User: What is the target, and where does the binder sit?

Reply: The target is a DUF433 domain-containing protein from the PVC group of bacteria, possibly just one domain of it. The site spans helical surface and neighbouring loops, and extends to the end of the chain. All structures and outcomes here are model predictions, not experimental measurements.

User: The target sequence is: MIRTSSDAQPAGKESETGLSKGRGIQKTPGVCGGSARVVGTRIPVCTLESLRRLDVEEARILDSYPSLTASDLADAWVYANACPVEIDREIRENEED

The starting design, a 94-residue helical minibinder, is: NMKEEIKRMIKEVQELLERFKKGLEEFEEEFGDTEIFREFKSKFEFMMRLFKEFKEEMENLSKEEVLHKLRFMIIILKGEIRQIKKDYESLRNQ

Folding the sequences together gives this model.
Amino acid sequence: MIRTSSDAQPAGKESETGLSKGRGIQKTPGVCGGSARVVGTRIPVCTLESLRRLDVEEARILDSYPSLTASDLADAWVYANACPVEIDREIRENEED
Amino acid sequence: NMKEEIKRMIKEVQELLERFKKGLEEFEEEFGDTEIFREFKSKFEFMMRLFKEFKEEMENLSKEEVLHKLRFMIIILKGEIRQIKKDYESLRNQ
């Protein structure tokens, strides 16, 4: 009858808010050369995707881009998954010396 | 061989940092102390600190970890250099 009978934490907390509820992804002529970017920033999706393909942890990415939230990264991943040809091309362009 | 690749990538990071610094100086000379300039400058200083810390710690890392950190820095630096060039040209054409 004490705590042993029910270890249910009644205040189980939702730790994450909406996975795709960041600021969104936008293409704007004159910003990032028109490349897809996180709204409100000059951070291109292709750079973030390059880091994801390198298996960089999200906490590390967020530390490197302090203006981003985890929800912004989720938006970037949705975009990169939906537009792989576009993002692959931009990654290749960045890698060209 | 992995040791030669590491040497090459360290030199590449150094060269990219120099290119970023020059782009930043040209941007400030042309446009002054703008918000865009300050964002680029802040990122440059972050990358300088990151590279310094990497050099201090690399002897304690496996070669795979060293390569991973170098690739991380190269990706960020190449993106910043490309972005500062695009923003420079965009603002200059206004």

Taking that as the current lead, does the E39H, R82Y variant bind more tightly or more loosely?

Reply: Far more loosely, by prediction. On binder helix 2, His39 leans on target Arg42, which Glu39 only grazes. On helix 3, Arg82 forms a salt bridge with target Glu93 and a hydrogen bond with Asn94. Tyrosine hydrogen-bonds to Glu93 but only rests against Asn94. A bulky ring may suit this polar patch poorly, though either edit could be responsible.

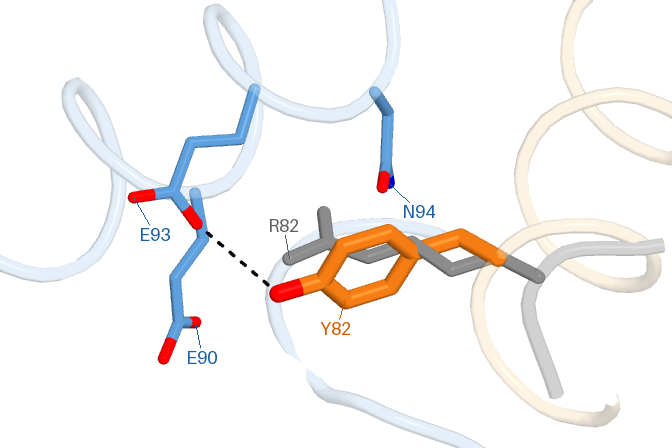
R82Y beside target Glu90, Glu93 and Asn94, with the old side chain gray, the new one orange and the target blue. The close-ups each come from a single predicted structure, whose polar contacts are dashed; the text goes by what most predictions agree on, which may be fewer bonds.

User: Is K78D, R82E a weaker or stronger partner?

Reply: Much weaker, the model suggests. Binder Lys78 hydrogen-bonds to the backbone of target Glu95 and pairs with Asp97. Asp78 hardly reaches them, while Glu82 puts its negative charge near Asp97. The binder shifts, and its His68 loses target Leu54. Two acids facing the target's acidic tail probably meet repulsion.

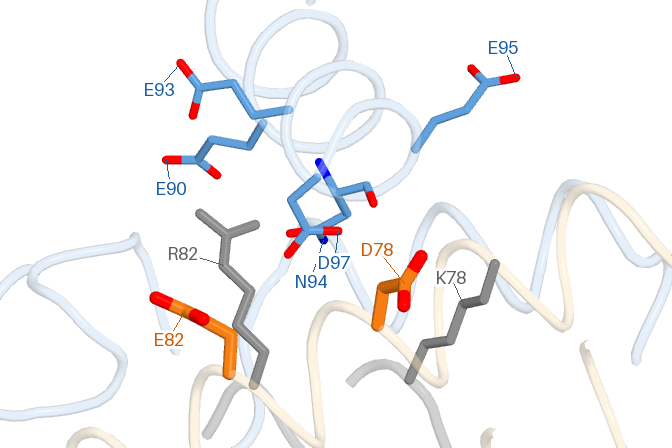
K78D and R82E near target Glu93, Asn94, Glu95 and Asp97.

User: If the binder carries K78Y and E80M, does binding get stronger?

Reply: No, it is predicted to weaken greatly. Tyrosine lacks the charge that binder Lys78 offers target Asp97, while Glu80 only brushes target Tyr65 to begin with. That makes the lysine the likelier loss, but the variant cannot be placed reliably, so its contacts are unknown.

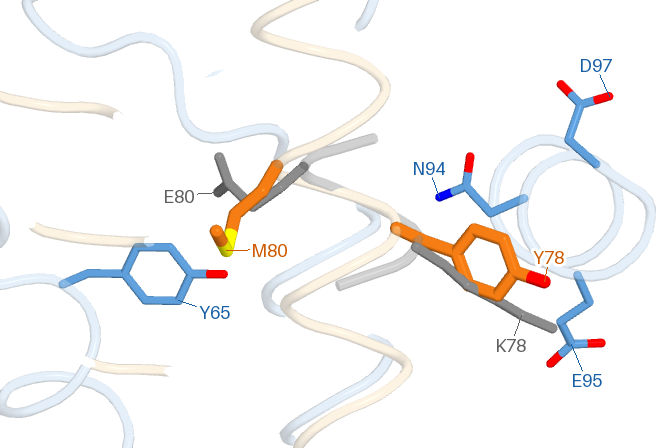
K78Y and E80M with target Tyr65, Glu95 and Asp97.

User: Does I75Q, Q83W bind more tightly or more loosely than the current lead?

Reply: More loosely, as modelled. Binder Ile75, on helix 3, nestles against target Ser50, Leu51 and Leu54. Glutamine hydrogen-bonds to Ser50 but leaves the leucines for Ile91, Asn94 and Glu95. Binder Trp83 keeps glutamine's contact with target Cys32, bonds to its backbone and adds Pro44. The binder moves, and the new bonds apparently fail to repay the lost hydrophobic contact.

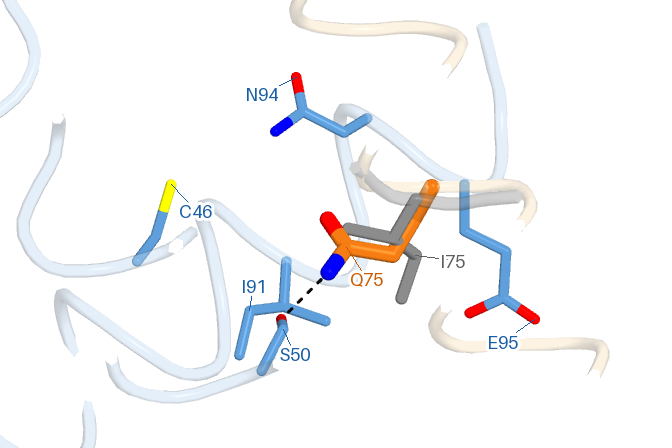
I75Q with target Ser50, Ile91, Asn94 and Glu95, the old binder overlaid on the new pose.

User: Is E12R, F72Y a weaker or stronger partner?

Reply: Far weaker, in the prediction. On binder helix 1, Arg12 replaces an acid near target Asp97 and bonds to that residue's backbone. Binder Tyr72 keeps phenylalanine's contacts with target Leu51, Val56 and Arg60, and adds a hydrogen bond to Ser64. Both look helpful, so the contacts do not explain the result.

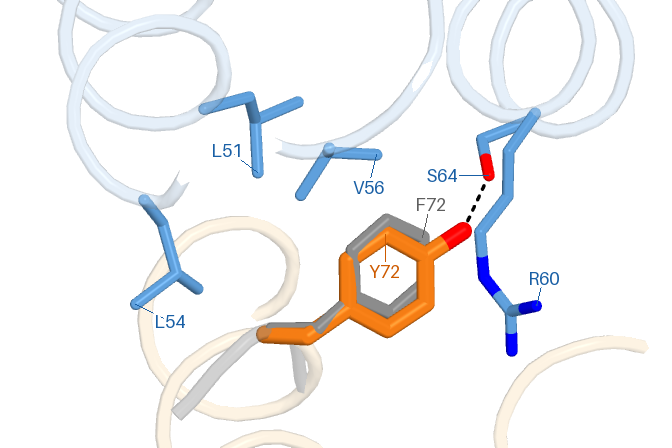
F72Y among target Leu51, Val56, Arg60 and Ser64.

User: With H68N and Q83W, does binding get stronger?

Reply: No, computed binding falls sharply. Binder His68, on helix 3, lies against target Leu54 and hydrogen-bonds to its backbone, whereas the smaller asparagine makes no lasting contact. Binder Trp83 spreads from target Cys32 onto Pro44 and Cys46. Losing the histidine is a plausible cause, though tryptophan's bulk may also count.

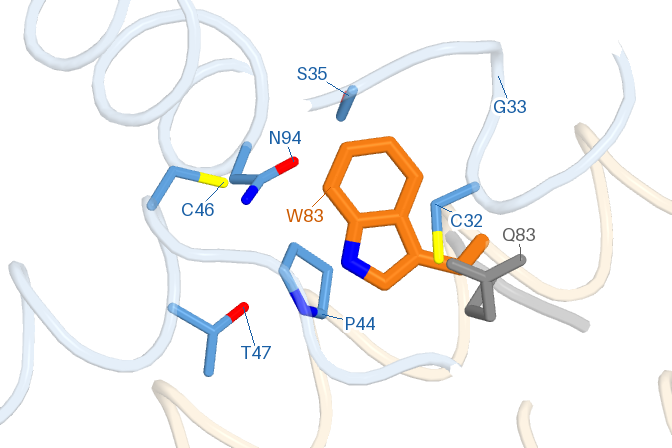
Q83W near target Cys32, Pro44 and Cys46.

User: Does F46L, R82F bind more tightly or more loosely?

Reply: Much more loosely, the model predicts. Binder Phe46, on helix 2, rests on target Ser64, and leucine lets go of it here. Binder Phe82 only skims target Cys32 and Asn94, with no polar group to replace arginine's bonds.

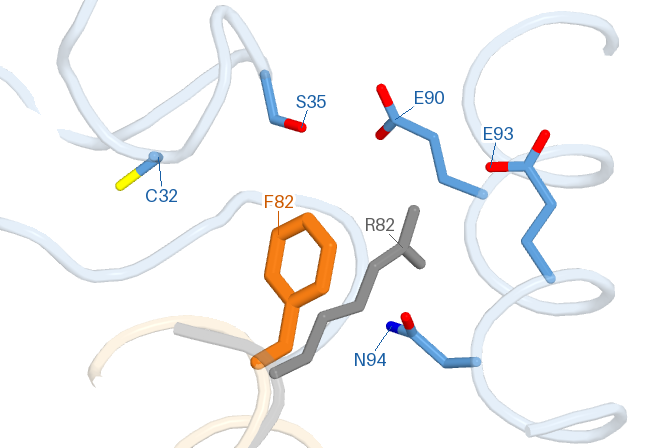
R82F near target Cys32, Glu93 and Asn94.

User: Is F46L, R82N a weaker or stronger partner than the current lead?

Reply: Neither; predicted binding is about the same, and the starting design remains the lead. Binder Leu46 now touches target Ser64, Asn82 hydrogen-bonds to target Asn94, and His68 gains target Val56. Only position 82 differs from the previous variant, so asparagine suits it far better than phenylalanine does here. The salt bridge to Glu93 seems dispensable.

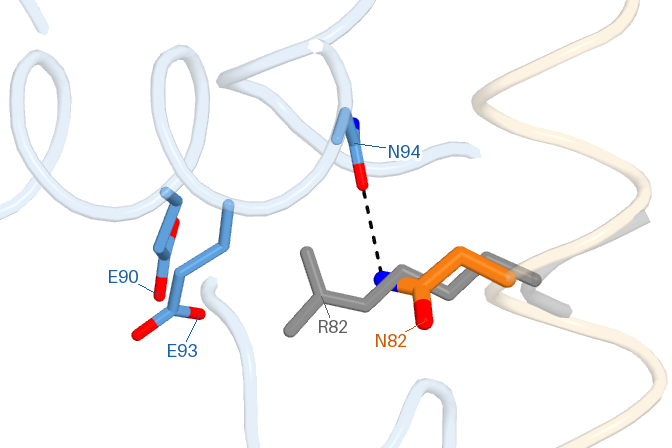
R82N beside target Glu90, Glu93 and Asn94.

User: If the binder carries F72M and R82N, does binding get stronger?

Reply: Yes, it is expected to strengthen, and this variant becomes the current lead. Binder Met72 covers target Leu51, Val56 and Arg60 as phenylalanine does, and Asn82 again bonds to target Asn94. Binder His68 and Gln83 gain target Val56 and Pro44, respectively. Flexible methionine may settle into this largely hydrophobic patch more easily than a rigid ring, but neither edit is tested alone.

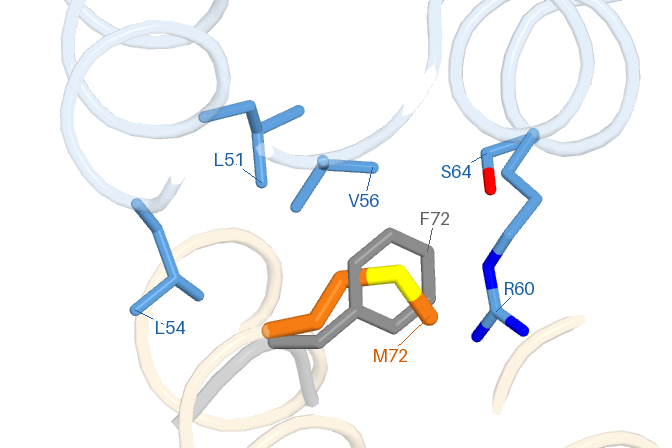
F72M among target Leu51, Val56 and Arg60.

User: Does R19N, I75L bind more tightly or more loosely than this new lead?

Reply: Far more loosely, by prediction, with no trustworthy placement on the target. In the lead, Arg19 on binder helix 1 forms a salt bridge with target Asp97, which neutral asparagine cannot do. Leucine keeps binder position 75 hydrophobic but branches differently, and may fit target Leu51 and Leu54 less well. The two effects cannot be separated.

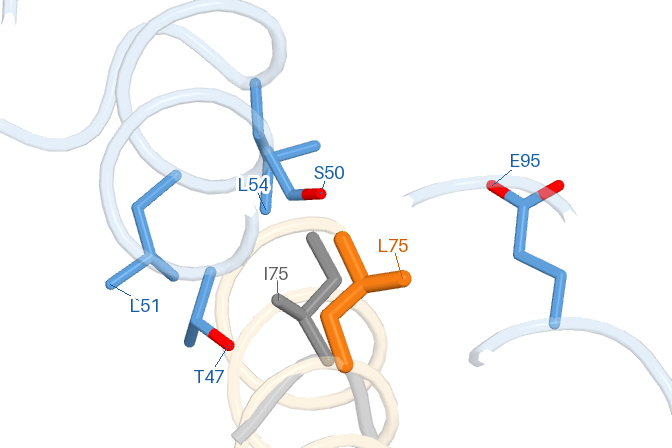
I75L with target Ser50, Leu51 and Leu54, the variant overlaid on the earlier pose.

User: Is K69Y, I75R a weaker or stronger partner?

Reply: Much weaker, as modelled, and the binder's position is again uncertain. Replacing binder Lys69 removes a positive charge near target Arg60, which sounds useful. However, Arg75 brings a long, charged side chain to the spot where isoleucine meets the target's leucines, probably the greater cost.

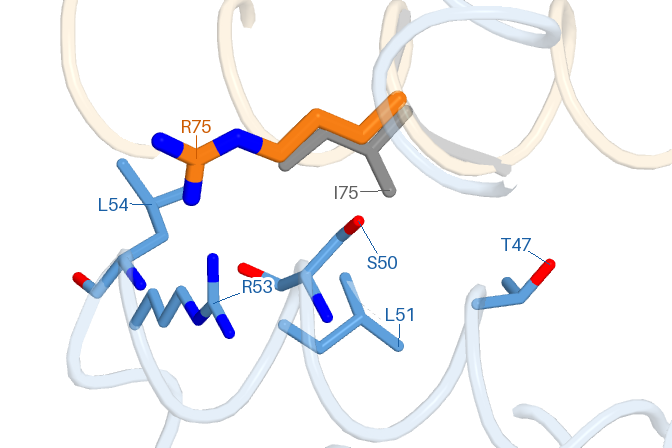
I75R with target Leu51, Arg53 and Leu54, the variant overlaid on the earlier pose.

User: With E39R and D87P, does binding get stronger?

Reply: No, the model has it weakening greatly. Binder Glu39 lies against target Arg42 in the lead, and binder Asp87 forms a salt bridge with it. Arg39 merely grazes target Ser67, and Pro87 has no stable contact. The binder shifts, losing the bond from its Lys43 to the backbone of target Ser64. Removing both acids around Arg42 likely hurts, and proline may also distort helix 3.

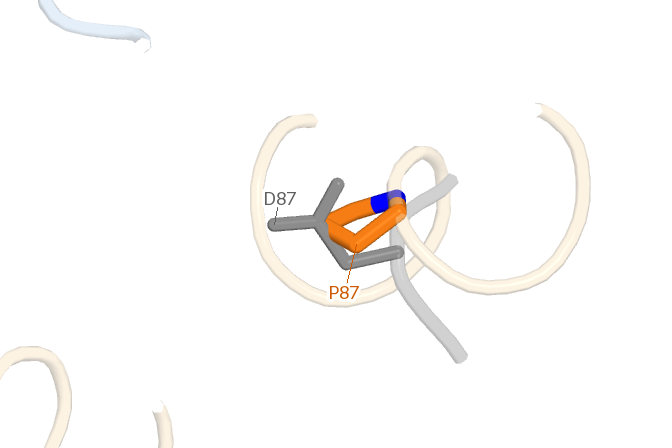
D87P, with the old binder overlaid on the new pose and no target residue near enough to draw.

User: Does K78I, D87E bind more tightly or more loosely?

Reply: Far more loosely, the prediction says, and no dependable pose emerges. Isoleucine cannot make the hydrogen bond from binder Lys78 to the backbone of target Glu95. Binder Glu87 keeps aspartate's charge, but its extra length could upset the pairing with target Arg42. Either may matter.

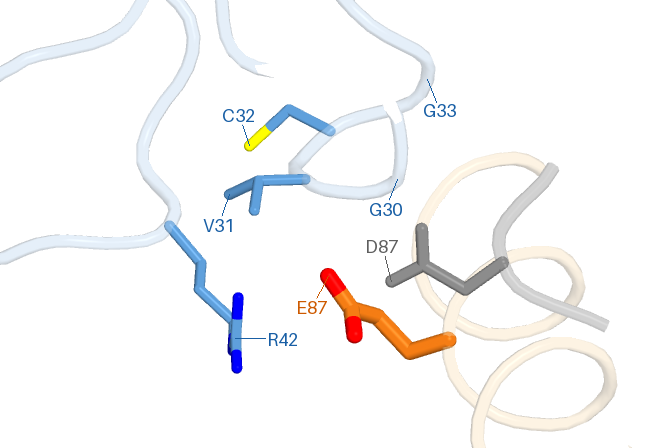
D87E near target Gly30, Cys32 and Arg42.

User: Is R71K, Q83L a weaker or stronger partner?

Reply: Stronger, by prediction, so both edits join F72M and R82N in the current lead. Binder Lys71 lies along target Leu54 just as arginine does. Binder Leu83 gives up glutamine's hydrogen bond to the backbone of target Arg42, but touches Cys32 as well as Pro44. A medium-sized hydrophobic side chain plausibly suits that nonpolar pair, though the lysine may share the credit.

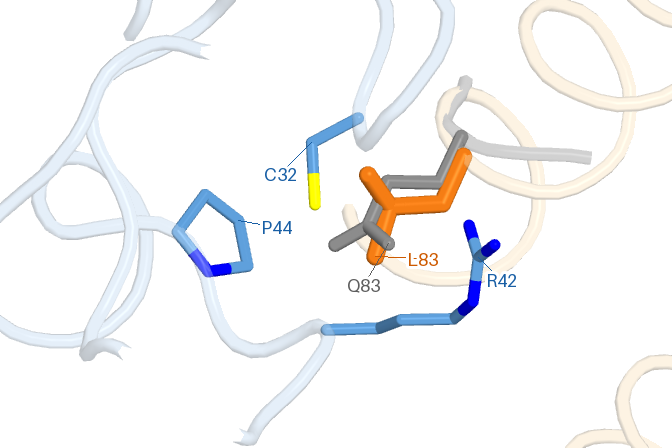
Q83L beside target Cys32, Arg42 and Pro44.

User: If this lead carries I36V and I75Q, does binding get stronger?

Reply: No, computed binding drops steeply. Val36, on binder helix 2, keeps isoleucine's contact with target Arg42. Binder Gln75 abandons target Ser50, Leu51 and Leu54 for Ile91 and Glu95. The pose shifts, and binder Lys43 loses its bond to target Ser64. Both variants with this glutamine move away from the leucines, which points to position 75.

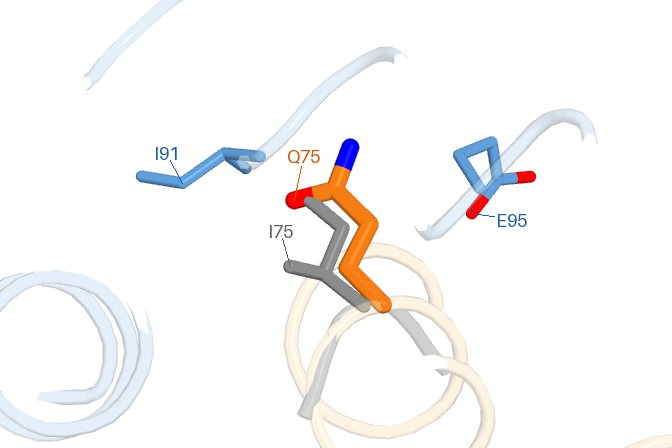
I75Q with target Ile91 and Glu95, the old binder overlaid on the new pose.

User: Does F46Y, K69E bind more tightly or more loosely than the current lead?

Reply: Neither; it is predicted to bind about as well, and the edits are not kept. Binder Tyr46 adds a hydrogen bond to target Ser64, and binder Glu69 turns a like-charge encounter with target Arg60 into a salt bridge. Such bonds may gain little where water competes for the same groups.

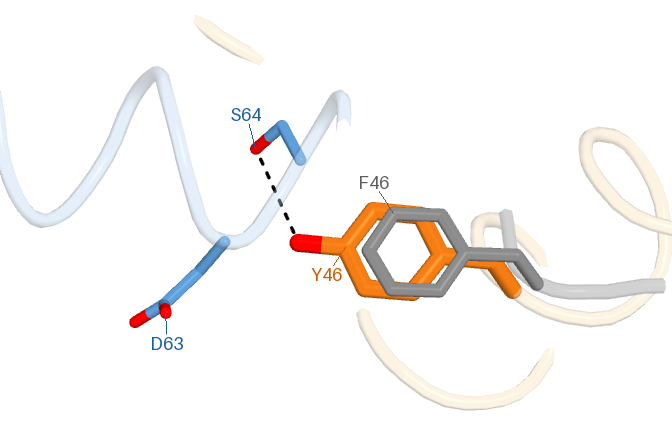
F46Y beside target Asp63 and Ser64.

User: Which design is best overall?

Reply: The one carrying R71K, F72M, R82N and Q83L. It is predicted to bind far better than the start, with a confidently modelled interface.

Its sequence is: NMKEEIKRMIKEVQELLERFKKGLEEFEEEFGDTEIFREFKSKFEFMMRLFKEFKEEMENLSKEEVLHKLKMMIIILKGEINLIKKDYESLRNQ

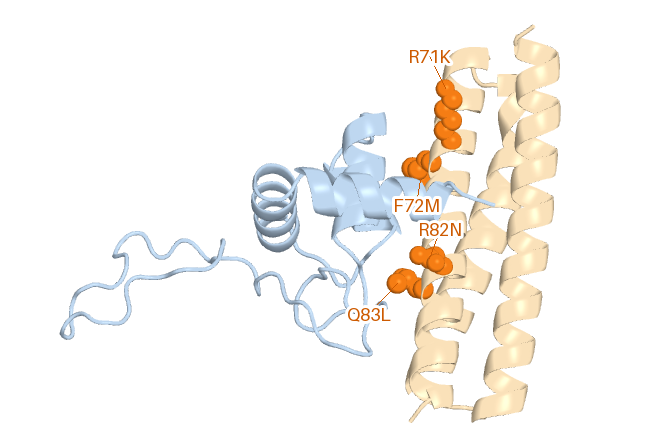
The final complex, with the target pale blue, the binder pale orange and the side chains that differ from the start as orange spheres.

User: What does this target want from a binder?

Reply: The predictions favor a hydrophobic centre on binder helix 3, with Ile75 against target Leu51 and Leu54, Ile76 against Leu51, and Met72 against Val56 and Arg60. Binder His68 and Lys71 flank target Leu54, and a medium hydrophobe, Leu83, covers target Cys32 and Pro44.

Around that centre, they favor matched polar partners: binder Lys78 for target Glu95 and Asp97, a hydrogen-bonding side chain such as Asn82 for Asn94, and Asp87 for Arg42. On helix 2, binder Lys43 holds the backbone of target Ser64, while position 46 appears to tolerate phenylalanine, leucine or tyrosine.

They argue against replacing binder Ile75 or Lys78, aromatic rings at 82, tryptophan at 83, proline at 87, and acids facing the target's acidic tail. Because the edits come in pairs, these are inferences from patterns, and an extra hydrogen bond or salt bridge is no guarantee of better predicted binding.